Engineer: The target is a HEAT repeat domain-containing protein: MHTPADHLELARTENDGRVLHRLVRSPYPFVWQALAANPHTPPAALLELSAARDSAWNDNRLLRLLAEHPRADRTVLRAVLDATAAVLAEGERPYAAVLALAGREELEAGEVERLGTLRGASARLRGLLARRLDSRAPDRA

The starting nanobody, numbered sequentially along its chain, is: QVQLQESGGGLVQAGGSLRLSCAASGSTFGIEYMGWYRQAPGKQREFVAISAGRRIDYAGSVKGRFTISRDNAKNTVYLQMNSLEPEDTAVYYCNVIQDIREYWGQGTQVTVSA

The two are predicted to dock like this:
């Protein structure tokens, strides 16, 4: 059975990384988001998801989920950073993703701070970002 | 929680038309995905149509005859069903996805007589 509901159910509940990885091919943003929320989704699938695009709303949600994912390694997080920067540069406002990235100590503070210089970043975002980056501590992992 | 209220089912002769509605209420923030499934007695639930962001998809068996549409201000999805055939007879279910959670309506019966 290959209904959109079947794909969503698999993406939410499946533990097998190979099955989860194949679901990246689904055309539905809600499947991508369920994969990004599933703790078993492998880093290779997360990396592919970082390039998935639909709309500002869905893209911003997906990027946040990827930035928060427990299995997102440095490679994935850098891809999410780059995707978030591209969205900001277009004038969109993926602020949840920006702030989630700021909490990831795998990324250098300067790399994340640079997001605040892009077209979509408001003075309010820059302030929130600065506060989040200032709160990072060496024993916070 | 999201509550779904379906309406518009009934009995119709082959070749006729019906329009189904499903209104979502409650905690409706972030509903991007609304759709329709159907289930005939003794058969598995079958996908009919979905409005998912900018994407609209139909099952092959209904393409060209059914049209899904939305009124986002009312959080309501519609299914316009034309050229109905007896094999379209089923309970039709509204499906809503919010933050990867699914909500299902109670179903509305559509019966198409020969």

Analyst: Every structure and effect here comes from computational prediction rather than measurement.

Engineer: With the starting nanobody as the reference, is the predicted effect of F29->Y plus Y33->L on affinity positive, negative, or null?

Analyst: Strongly negative. In the reference, CDR1's Y33 lies against target F30 and hydrogen-bonds to target N58, while binder F29 has no steady contact. Leucine lacks tyrosine's ring and hydroxyl, which may matter, but the mutant has no reliable pose and the two effects cannot be separated.

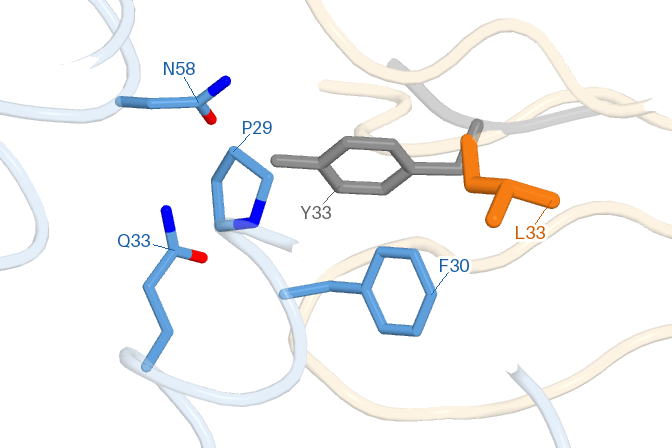
Y33->L near target F30 and N58, with the old side chain gray, the new one orange and target residues blue. In every panel, a dashed line is a polar contact in that particular model; some don't hold up in repeat predictions, and the text doesn't count them.

Engineer: Suppose I50->V and D99->L go in. What happens to predicted binding?

Analyst: It decreases sharply, leaving no dependable pose. CDR2's I50 normally touches target Y28 and F30, and CDR3's D99 forms a salt bridge with target R61. Valine shortens the reach and leucine removes the charge, so either could be responsible.

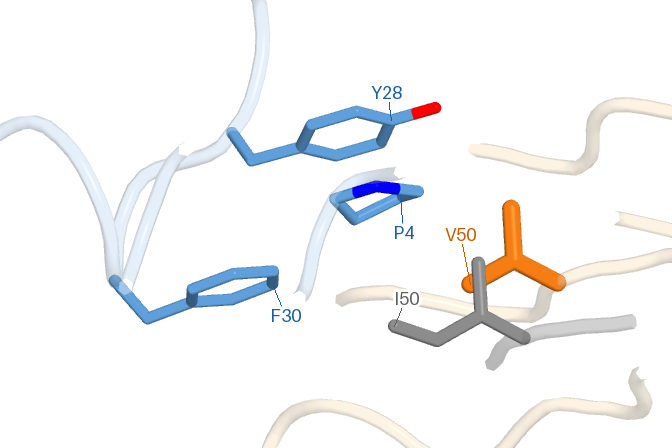
I50->V beside target P4, Y28 and F30.

Engineer: Do Y33->P and I100->V sacrifice predicted binding strength?

Analyst: No, it is roughly preserved, and the reference stays. Proline keeps the contact with target F30 but loses the bond to N58. In CDR3, V100 keeps isoleucine's backbone hydrogen bond to target R12 and its packing on R12, Q33 and A34, and adds L8. New contacts elsewhere, including binder I31 with target W57, may compensate for the lost bond.

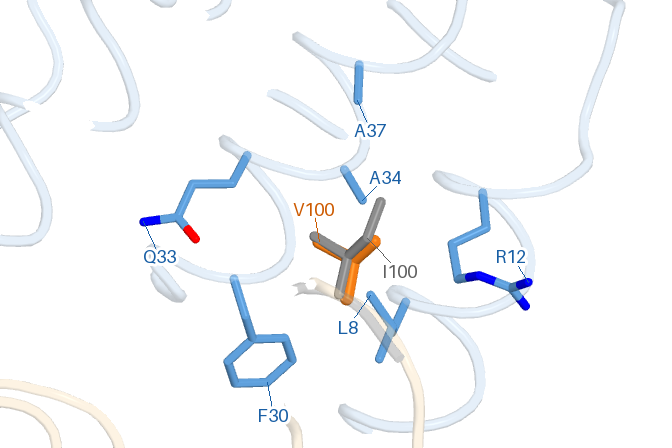
I100->V among target L8, R12, Q33 and A34.

Engineer: Describe the change in predicted affinity from D57->N.

Analyst: It falls steeply, and the binder can no longer be placed with confidence. CDR2's D57 rests against target Y28 and hydrogen-bonds to it. Asparagine is almost the same size but neutral, so the charged carboxylate, a stronger hydrogen-bond acceptor, seems important.

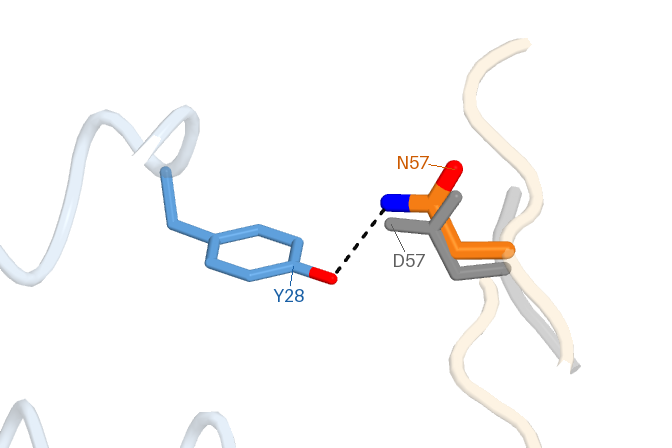
D57->N next to target Y28.

Engineer: Does the mutant with Y33->R and I97->L retain, exceed, or fall short of the reference's predicted binding?

Analyst: It falls far short, with no trustworthy pose. Arginine puts a charge where Y33 meets the target's hydrophobic F30. CDR3's I97 sits against target L8 and F30, where leucine's different branching might fit poorly. Neither explanation is tested alone.

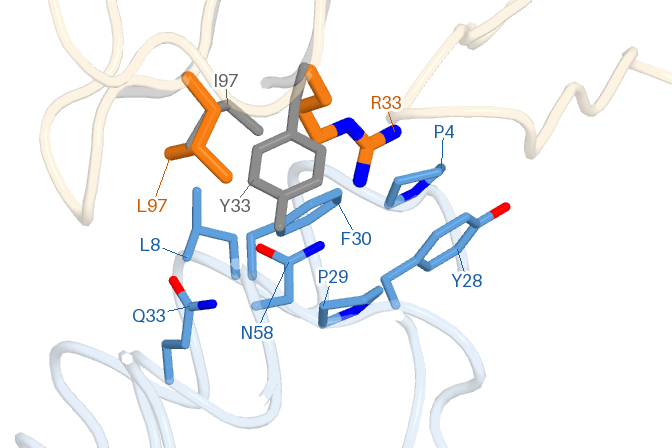
Y33->R and I97->L laid onto the reference pose, near target L8, F30 and N58.

Engineer: Are Y33->K and D57->T together predicted to be positive, negative, or null?

Analyst: Heavily negative, again without a credible pose. Lysine brings a charge beside target F30, and threonine removes the carboxylate that bonds to target Y28. Since changing binder D57 alone can do this much damage, lysine's share is unclear.

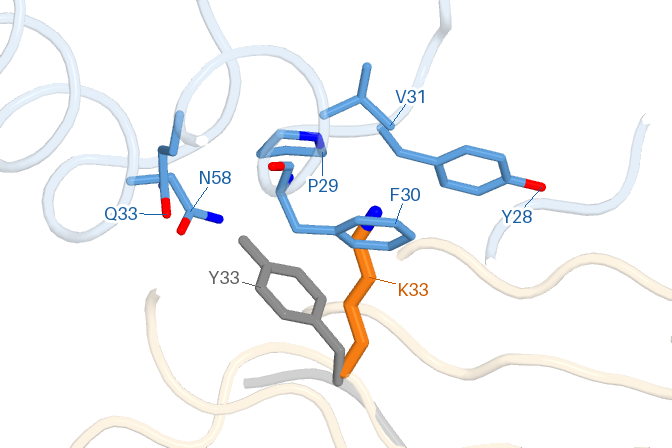
Y33->K laid onto the reference pose, near target P29, F30 and N58.

Engineer: What happens to modelled binding with E32->R and I97->V?

Analyst: It stays about level, so neither is kept. CDR1's residue 32 leans on target W57 with either charge, suggesting that the side chain's length matters more. V97 retains isoleucine's beta branching and still reaches target L8 and F30.

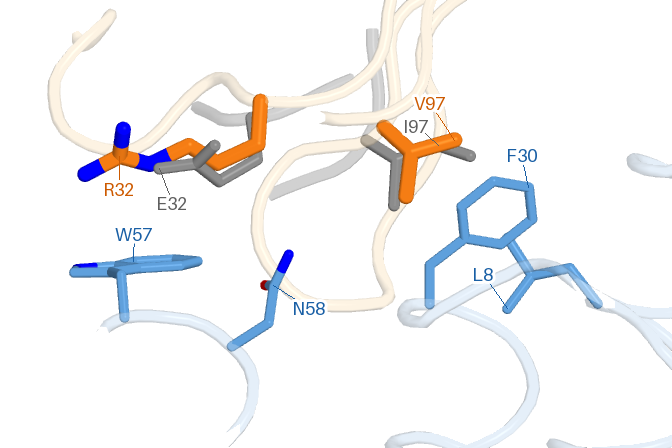
I97->V and E32->R with target L8, F30 and W57.

Engineer: Does E102->S cost any predicted strength?

Analyst: No, strength improves, and this mutant becomes the reference. CDR3's E102 lies against A5 and L8 on a target helix, whereas serine only grazes L8. The gain plausibly comes from taking a charge away from a nonpolar patch.

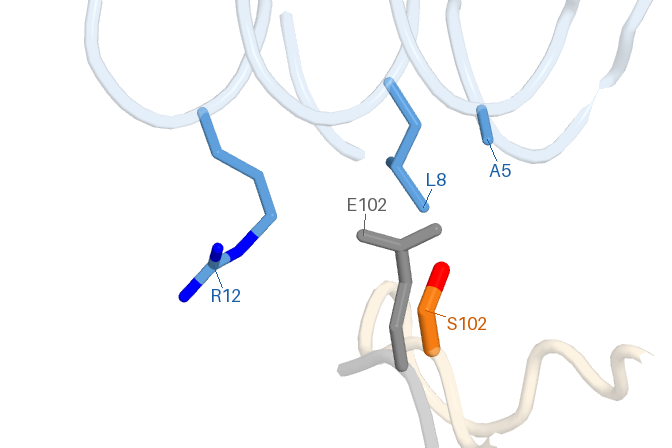
E102->S beside target A5, L8 and R12.

Engineer: How does predicted affinity change with F29->D and I50->V?

Analyst: It drops a long way. In this reference, binder F29 touches target W57, a contact aspartate loses. V50 keeps target Y28 but no longer reaches F30. Both mutants containing V50 fare badly, which casts suspicion on it, though each carries another substitution.

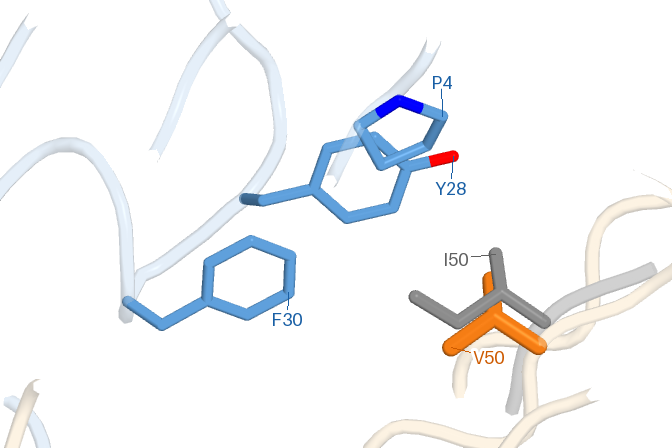
I50->V with target P4, Y28 and F30.

Engineer: Where does the mutant with D57->S and D99->N stand against the reference?

Analyst: Its predicted binding falls short. S57 loses the hydrogen bond to target Y28 and hardly reaches it, and binder A52 loses that ring too. N99 gives up the salt bridge to target R61, which binder E32 takes over, apparently without making up for the combined losses.

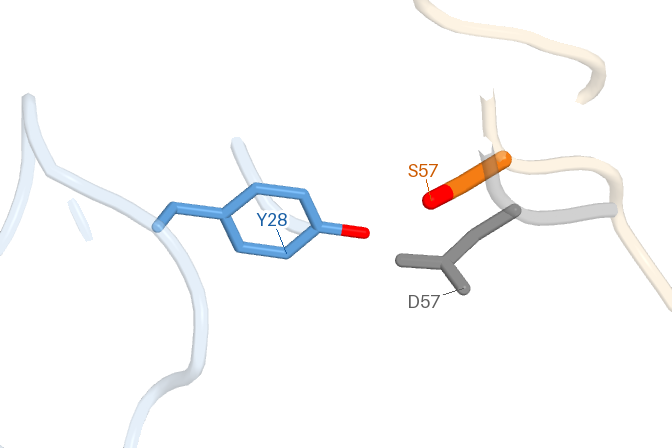
D57->S beside target Y28.

Engineer: Is the computed effect of I100->E positive, negative, or null?

Analyst: Essentially null, so isoleucine stays. Glutamate still packs on target Q33 and A34, but trades the backbone bond to R12 for a salt bridge with R61. The exchange seems to be about even.

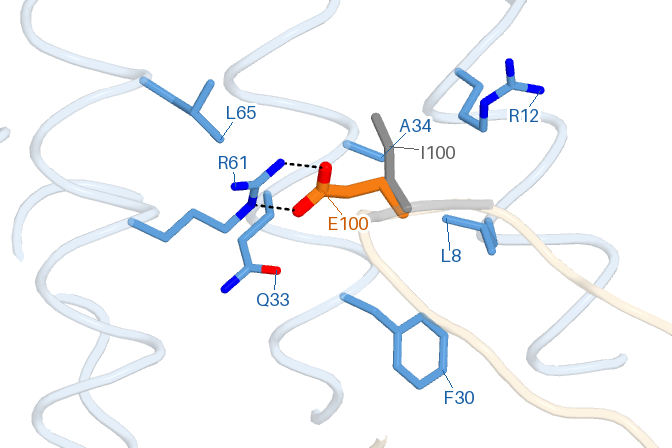
I100->E among target R12, Q33, A34 and R61.

Engineer: And if Y33->F and G53->I go in, what is binding expected to do?

Analyst: It increases, and both enter the reference. F33 keeps tyrosine's packing on target P29 and F30 without the bond to N58, so the ring appears sufficient. CDR2's I53 makes no lasting contact. Binder Q44 gains target M1 while binder A52 loses target Y28, and these contacts do not clearly explain the improvement.

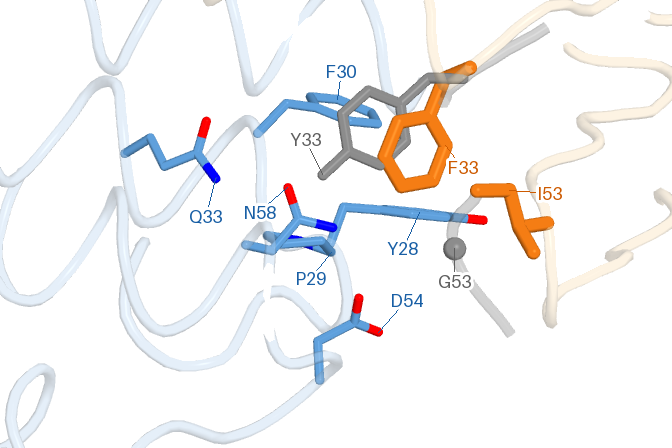
Y33->F and G53->I near target P29, F30, D54 and N58.

Engineer: Is predicted strength sacrificed by I53->G with R101->Q?

Analyst: No, it improves, making this the reference. CDR3's R101 sits close to target R12, and neutral glutamine, which only brushes it, probably relieves the repulsion. The restored G53 lightly touches target D54 and N58. Binder F29 and E32 also settle on target W57, with E32 leaving the like-charged D54, and binder F33 gains target Q33. Either substitution could contribute.

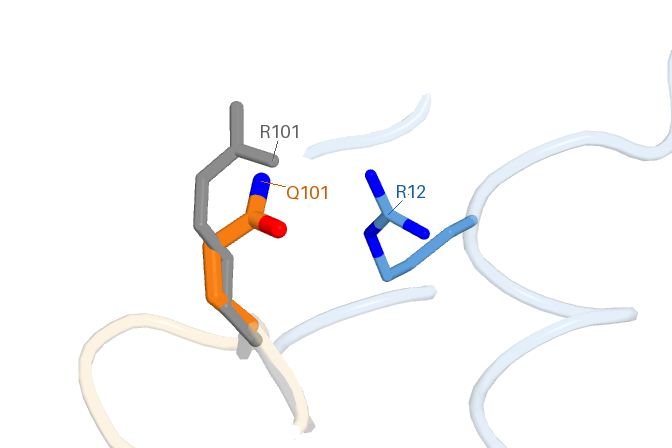
R101->Q next to target R12.

Engineer: What does R54->K do to predicted affinity?

Analyst: It holds about steady, and arginine stays. In CDR2, lysine keeps the packing on target D54 and S55 and the bond from its own backbone to D54. Arginine's additional bond to the D54 backbone disappears, apparently at little cost.

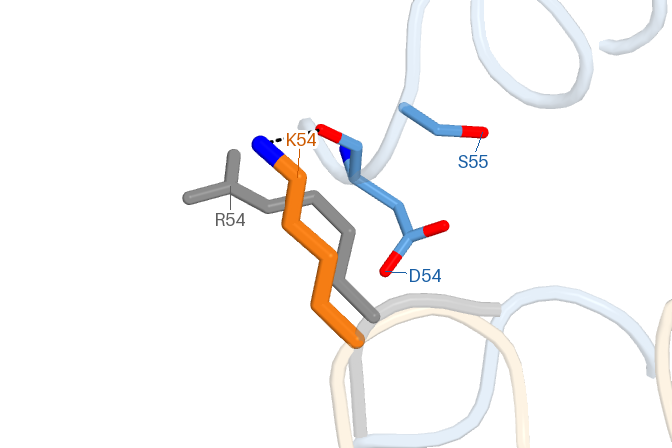
R54->K against target D54 and S55.

Engineer: Does F29->L with R55->K retain, exceed, or fall short of the reference's predicted binding?

Analyst: It roughly retains it, and the reference is unchanged. L29 loses target W57. CDR2's K55 gives up arginine's contact with target Y28, but still touches P27, adding a hydrogen bond to its backbone and a salt bridge with target D54. Gains and losses may cancel.

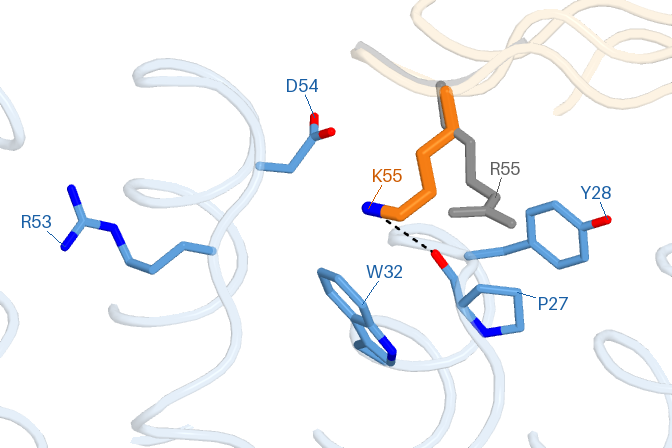
R55->K near target P27, Y28 and D54.

Engineer: Which design is best overall?

Analyst: The one carrying Y33->F, R101->Q and E102->S. It has a confidently modelled interface and is predicted to bind far better than the start: QVQLQESGGGLVQAGGSLRLSCAASGSTFGIEFMGWYRQAPGKQREFVAISAGRRIDYAGSVKGRFTISRDNAKNTVYLQMNSLEPEDTAVYYCNVIQDIQSYWGQGTQVTVSA

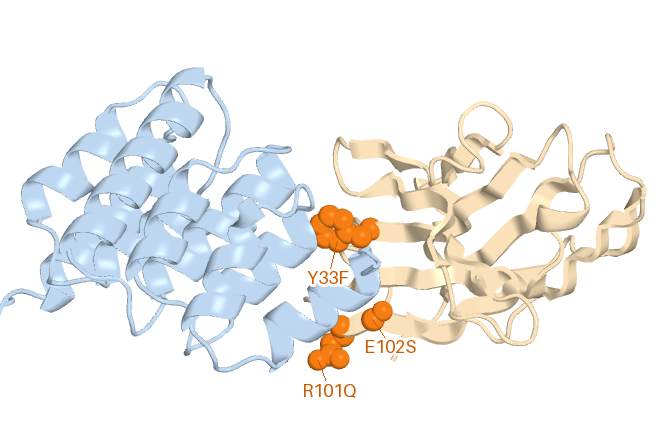
The final complex, with the target pale blue, the binder pale orange and side chains that differ from the start as orange spheres.

Engineer: What does this target want from a binder?

Analyst: The predictions favor hydrophobic cover for target Y28 and F30: phenylalanine at binder 33, isoleucine at 50, and isoleucine or valine at 97. They favor aspartate at 57 to bond with target Y28, the clearest single requirement, and probably at 99 to pair with target R61. Framework Y37, F47 and W104 cover target T3 to A5, though their roles are untested.

There is more latitude at binder 32, which takes glutamate or arginine, at 54 and 55, which take arginine or lysine, and at 100, which takes isoleucine, valine or glutamate.

The predictions favor neutral polar residues at 101 and 102, so avoid positive charge near target R12 and glutamate against target A5 and L8. They also argue against replacing binder D57 and, less certainly, against shortening I50 or putting leucine or a positive charge at 33.